Matching a helical minibinder to the surface of a PAS domain

The site on this PAS domain-containing protein from Pelagibius posed a mixed chemical problem: a patch of leucine, valine and proline lay among both acidic and basic side chains. A binder had to cover nonpolar surface while accommodating charges of either sign.

Target sequence: MENASVQSTADQIAKYLTEGDRLDAAACLDIEINGLKLVLDPAEADLPTDRQKLVLRYWQALPKVRDIPNQVKVEPEALLPALGYLMLVDVIEQPSGFRYSLYGSKIASIAGFDMTGKTVRDIATVNAIQLFFAACYRAVIILRRPLFTVHEAPPSITVSHWNRLILPLGRKGEIERFLVCNVPLHNGVVAV

Starting minibinder, 85 residues: SQEEIDEAFDEQDRALEIFLFKQLMALDLLRAKLEIAYEKAKKEGSPLEEELKELIEKVEEAMEKVLEFLRENRAEIREAHREAR

All structures and outcomes here were computed, and none was measured in a laboratory. In the starting design, the binder's first helix laid Phe21 and Met25 on the nonpolar patch, while its second helix contacted target Pro76, Glu77 and Leu80. Each candidate was compared with the baseline, the best design up to that point. Residues belong to the binder unless marked as the target's.

1. D13E raised predicted affinity. Asp13, on the first helix, already formed a salt bridge with target Lys73. Glutamate kept the bridge and also packed against that lysine, probably because its extra methylene gave it more reach. Glu13 entered the baseline.

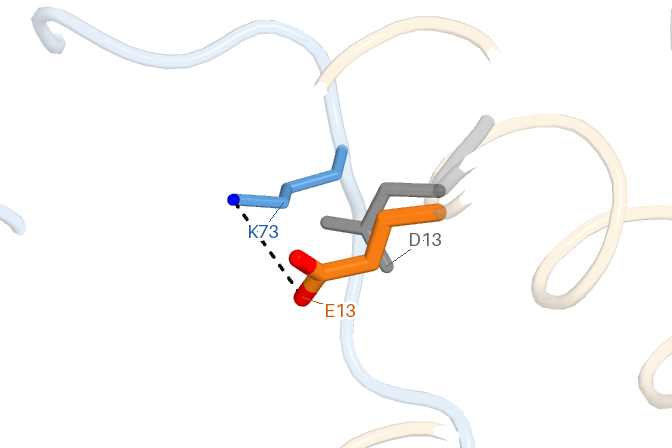
D13E beside target Lys73, with the old side chain in gray, the new one in orange and the target in blue. The close-ups each come from a single predicted structure, whose polar contacts are dashed; the text goes by what most predictions agree on, which may be fewer bonds.

2. With D10M+M25Y, predicted affinity fell. Met25 had rested against target Leu83, Leu86, Leu102 and Gly104, with a backbone hydrogen bond to target Ser105. Tyr25 instead met target Leu83, Gly84 and Ser105, while Met10 made no lasting contact. The binder shifted and Glu13 lost its salt bridge. The rigid ring may have fitted less well than flexible methionine, although neither substitution was tested alone. Neither was kept.

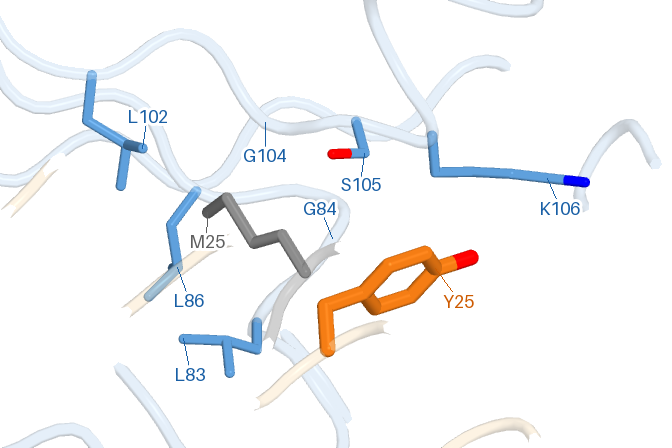
M25Y among target Leu83, Gly84, Leu86, Leu102 and Ser105.

3. R14D+E17K was predicted to be advantageous. Arg14 had sat near another positive charge, target Arg171, whereas Asp14 formed a salt bridge with target Arg177. Glu17 had only grazed the surface, but Lys17 paired with target Glu75 and lay against target Pro76, despite the nearby target Lys73. Ile18 also gained contact with target Leu88. Together the reversals appeared to match the local charges better, and both joined the baseline.

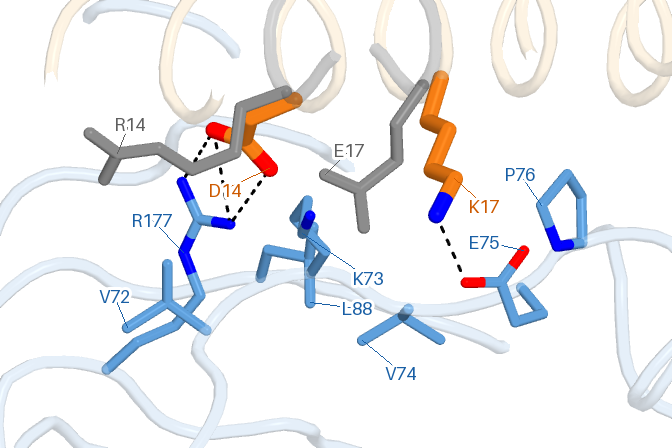
R14D+E17K with target Lys73, Glu75, Pro76, Leu88 and Arg177.

4. D14G+D28E was predicted to be severely damaging, and no reliable bound arrangement emerged. Asp14 and Asp28 had formed salt bridges with target Arg177 and Lys106, respectively. Glycine removes a carboxylate and tends to destabilize helices, while glutamate could have misplaced the other charge. Either might have contributed, and the baseline stood.

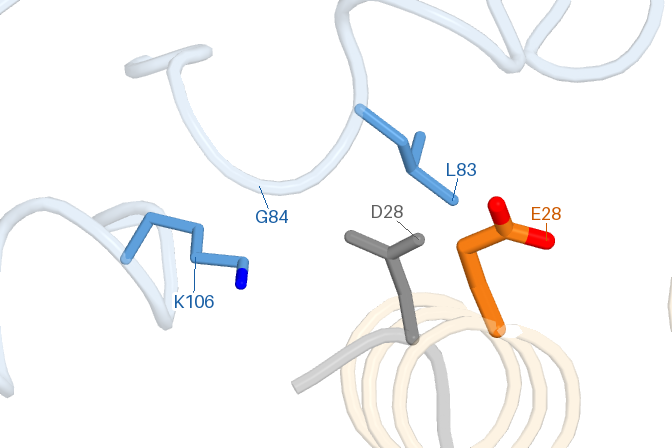
D28E near target Leu83, Gly84 and Lys106.

5. For D10W+I18W+K33T, predicted affinity fell steeply, and the binder could not be placed with confidence. In the baseline, Asp10 paired with target Lys73 and Arg171, Ile18 touched target Leu88, and Lys33 merely brushed target Ser109. Lost charge pairing and crowding by the tryptophans were plausible causes. All three substitutions were dropped.

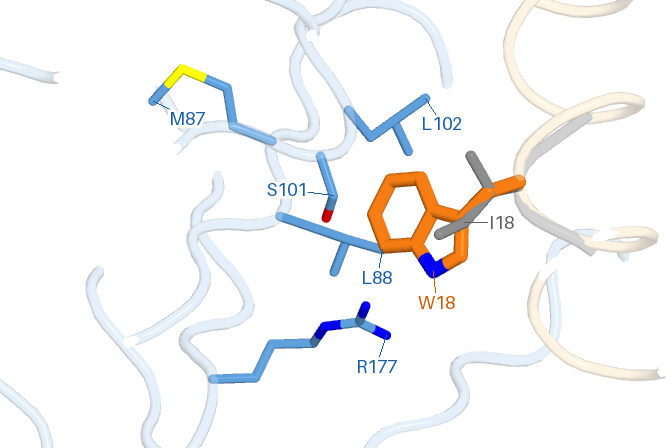
I18W laid onto the baseline pose, near target Met87, Leu88, Ser101 and Leu102.

6. F21Y+M63R+L67F sharply lowered predicted affinity and left the binding geometry uncertain. Phe21 had nestled among target Val74, Pro76, Leu83, Leu86 and Leu102, where a hydroxyl might be costly to bury. However, the second helix also gained a charge near target Leu83 and a ring where Leu67 had met target Glu77 and Leu80, so the cause remained unresolved. The baseline was retained.

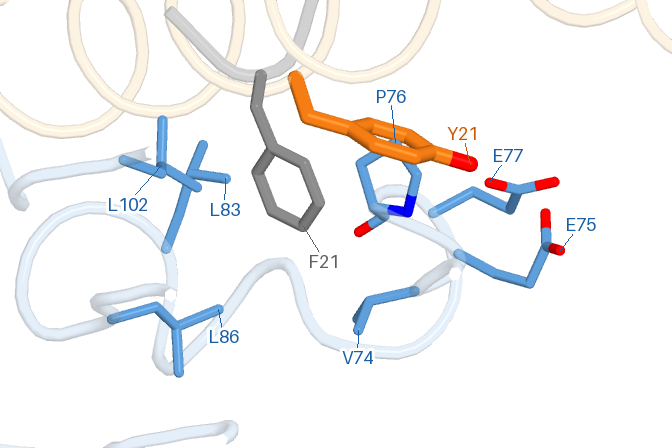
F21Y overlaid on the baseline pose, among target Val74, Pro76, Leu83, Leu86 and Leu102.

7. I18D alone was predicted to be highly damaging. Isoleucine had packed against target Leu88, but aspartate found no stable partner, and Asp10 lost its bridge to target Arg171. A short, charged side chain probably could not replace a hydrocarbon beside leucine, even with basic residues nearby. Ile18 stayed.

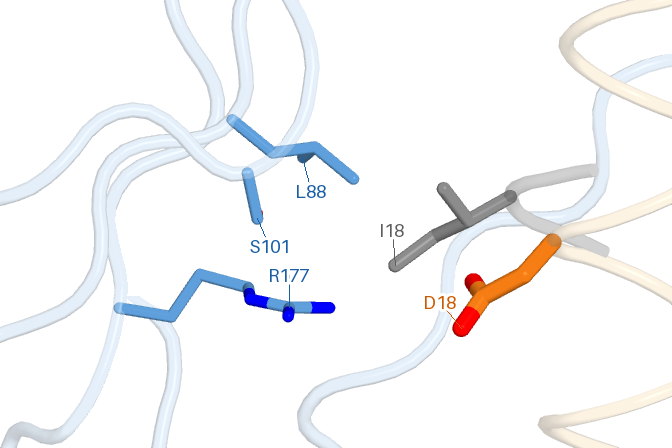
I18D with target Leu88, Ser101 and Arg177.

8. E13R+A26R+D28A brought a large fall in predicted affinity, with no dependable model of the complex. The substitutions removed the acids paired with target Lys73 and Lys106, and put arginine where Ala26 had skimmed target Ser105. A more positive helix plausibly suited those lysines poorly. The candidate was set aside.

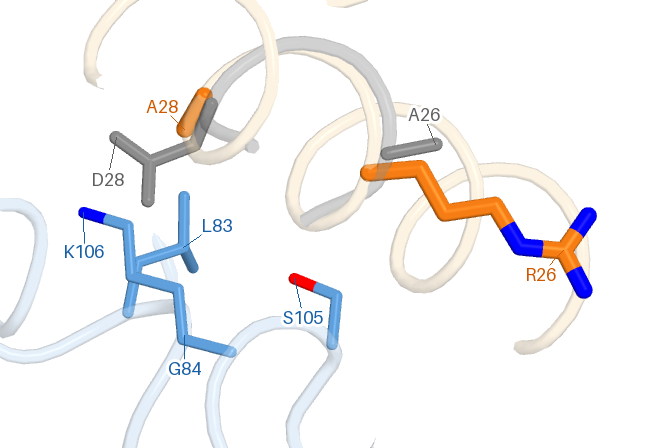
A26R+D28A laid onto the baseline pose, beside target Leu83, Ser105 and Lys106.

9. Predicted affinity fell with E13D+K22A. Asp13 still packed and paired with target Lys73, but Asp10 and Asp14 stopped packing against it. Ala22 scarcely reached target Leu102, on which Lys22 had rested. The result agreed with the earlier preference for Glu13, though losing lysine's long aliphatic stem could also have mattered. Neither substitution was carried forward.

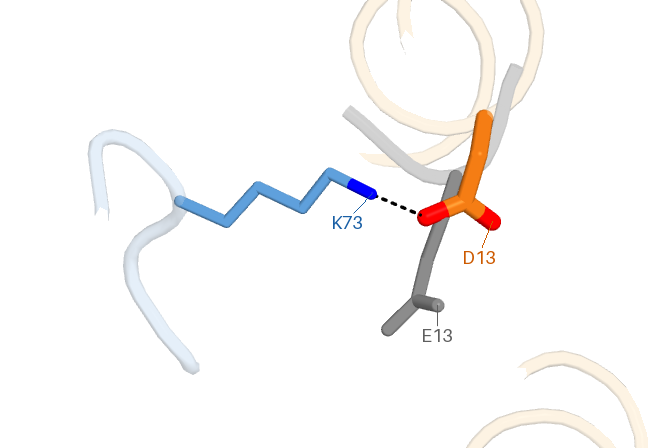
E13D next to target Lys73.

10. D14Q+M25F was predicted to be very damaging, leaving no trustworthy placement of the binder. Glutamine removed the charge facing target Arg177, and phenylalanine put a ring where methionine had fitted against the target's leucines. Both aromatic replacements of Met25 thus appeared in poorer candidates, but each came with another substitution. The baseline held.

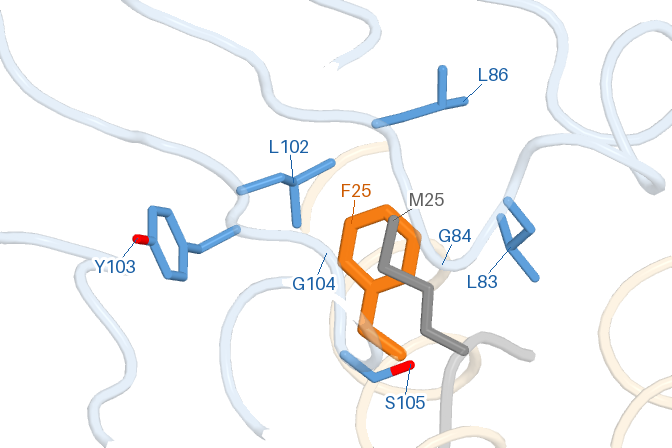
M25F among target Leu83, Leu86, Leu102, Gly104 and Ser105.

11. D14E lowered predicted affinity. Glu14 preserved the bridge to target Arg177 but no longer packed against target Lys73, and Asp10 lost its bridge to target Arg171. New polar contacts from Lys22 to target Tyr103, Asp114 and Thr116 did not compensate. Length therefore seemed to matter here as well as charge, and Asp14 remained.

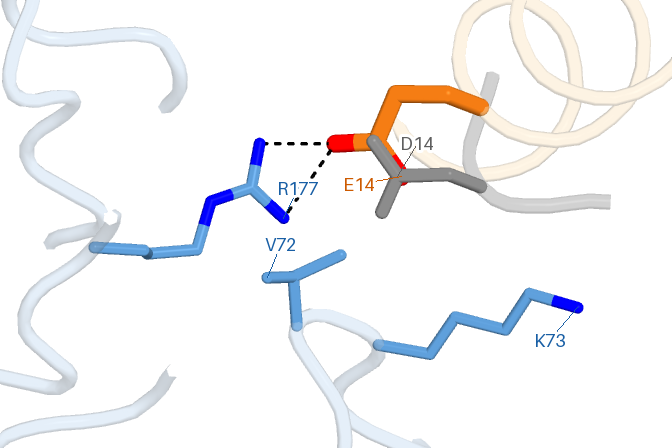
D14E beside target Val72, Lys73 and Arg177.

12. With D14E+R78K, predicted affinity fell sharply. Glu14 again paired with target Arg177, while Asp10 lost its bridges to both target Lys73 and Arg171. On the second helix, Arg78 had been close to target Lys73, and Lys78 made no consistent contact. Comparison with D14E alone suggested that R78K added harm, which the removal of a like-charge encounter did not explain. The pair was discarded.

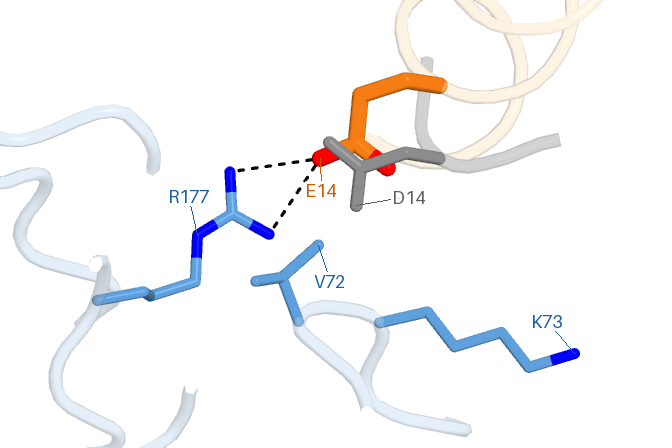
D14E in candidate 12, with target Val72, Lys73 and Arg177.

13. A32Y was predicted to be strongly damaging. Ala32, on the first helix, had hardly reached target Lys106 and Val192. Tyrosine packed against both, but Leu29 lost contact with that lysine. The ring may have displaced its neighbor, although this exchange did not explain so large a loss. Alanine was kept.

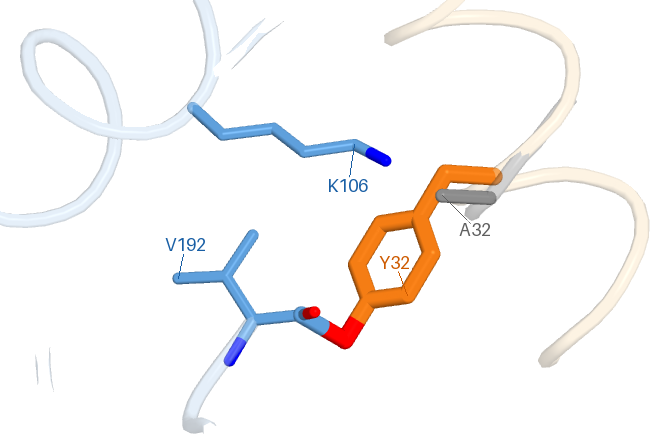
A32Y with target Lys106 and Val192.

14. Predicted affinity rose with L20V+L29M+L70Y. Val20 reached target Pro76, where Leu20 had made no steady contact. Tyr70 retained leucine's contact with that proline and added packing and a hydrogen bond to target Glu75, plausibly suiting the boundary between polar and nonpolar surface. Met29 stayed against target Ser105 and Lys106 but left target Ser109, and Arg71 gained a bridge to target Glu77. No substitution could be credited separately, and all three entered the baseline.

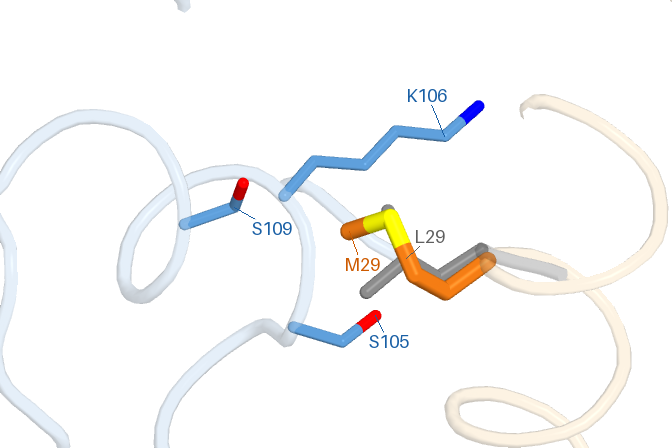
L29M near target Ser105, Lys106 and Ser109.

15. D14A+K22N+M63L was predicted to be damaging. Ala14 still touched target Lys73 but could not pair with target Arg177. Asn22 barely reached target Leu102, Leu63 lost methionine's faint contact with target Leu83, and Ile18 left target Leu88. These losses probably added up, and the baseline was unchanged.

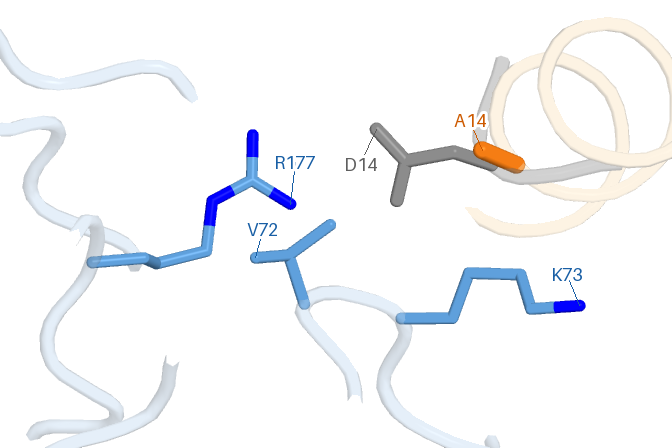
D14A beside target Val72, Lys73 and Arg177.

The best design overall was candidate 14, which carried D13E+R14D+E17K+L20V+L29M+L70Y relative to the start. Its predicted affinity was far higher than the starting design's, and its interface was modelled with confidence.

Final sequence: SQEEIDEAFDEQEDALKIFVFKQLMALDMLRAKLEIAYEKAKKEGSPLEEELKELIEKVEEAMEKVLEFYRENRAEIREAHREAR

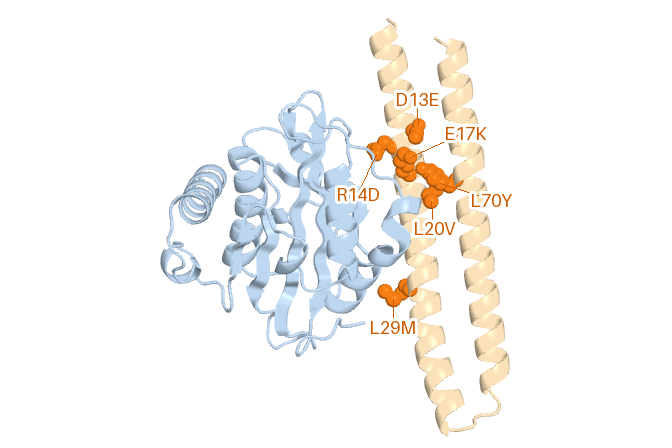
The final complex, with the target in pale blue, the binder in pale orange and side chains that differ from the start as orange spheres.

The predictions favored a nonpolar center bordered by matched charges. Phe21 and Met25 covered the patch around target Leu83 and Leu102, hydrophobic Ile18 met target Leu88, and the long Lys22 side chain rested on target Leu102. Acidic Asp10, Glu13 and Asp14 faced the basic cluster of target Lys73, Arg171 and Arg177, with the longer acid preferred at position 13 and the shorter at 14. Asp28 paired with target Lys106, while basic Lys17, Arg71 and Arg74 complemented target Glu75 and Glu77. Val20 and Tyr70 covered target Pro76, with the tyrosine also supplying a hydrogen bond to target Glu75.

The clearest things to avoid, according to the predictions, were an acid at position 18, a longer acid at 14 and a bulky ring at 32. Combined substitutions argued more tentatively against aromatics at 25, shorter side chains at 22 and removal of the acids facing the target's lysines and arginines.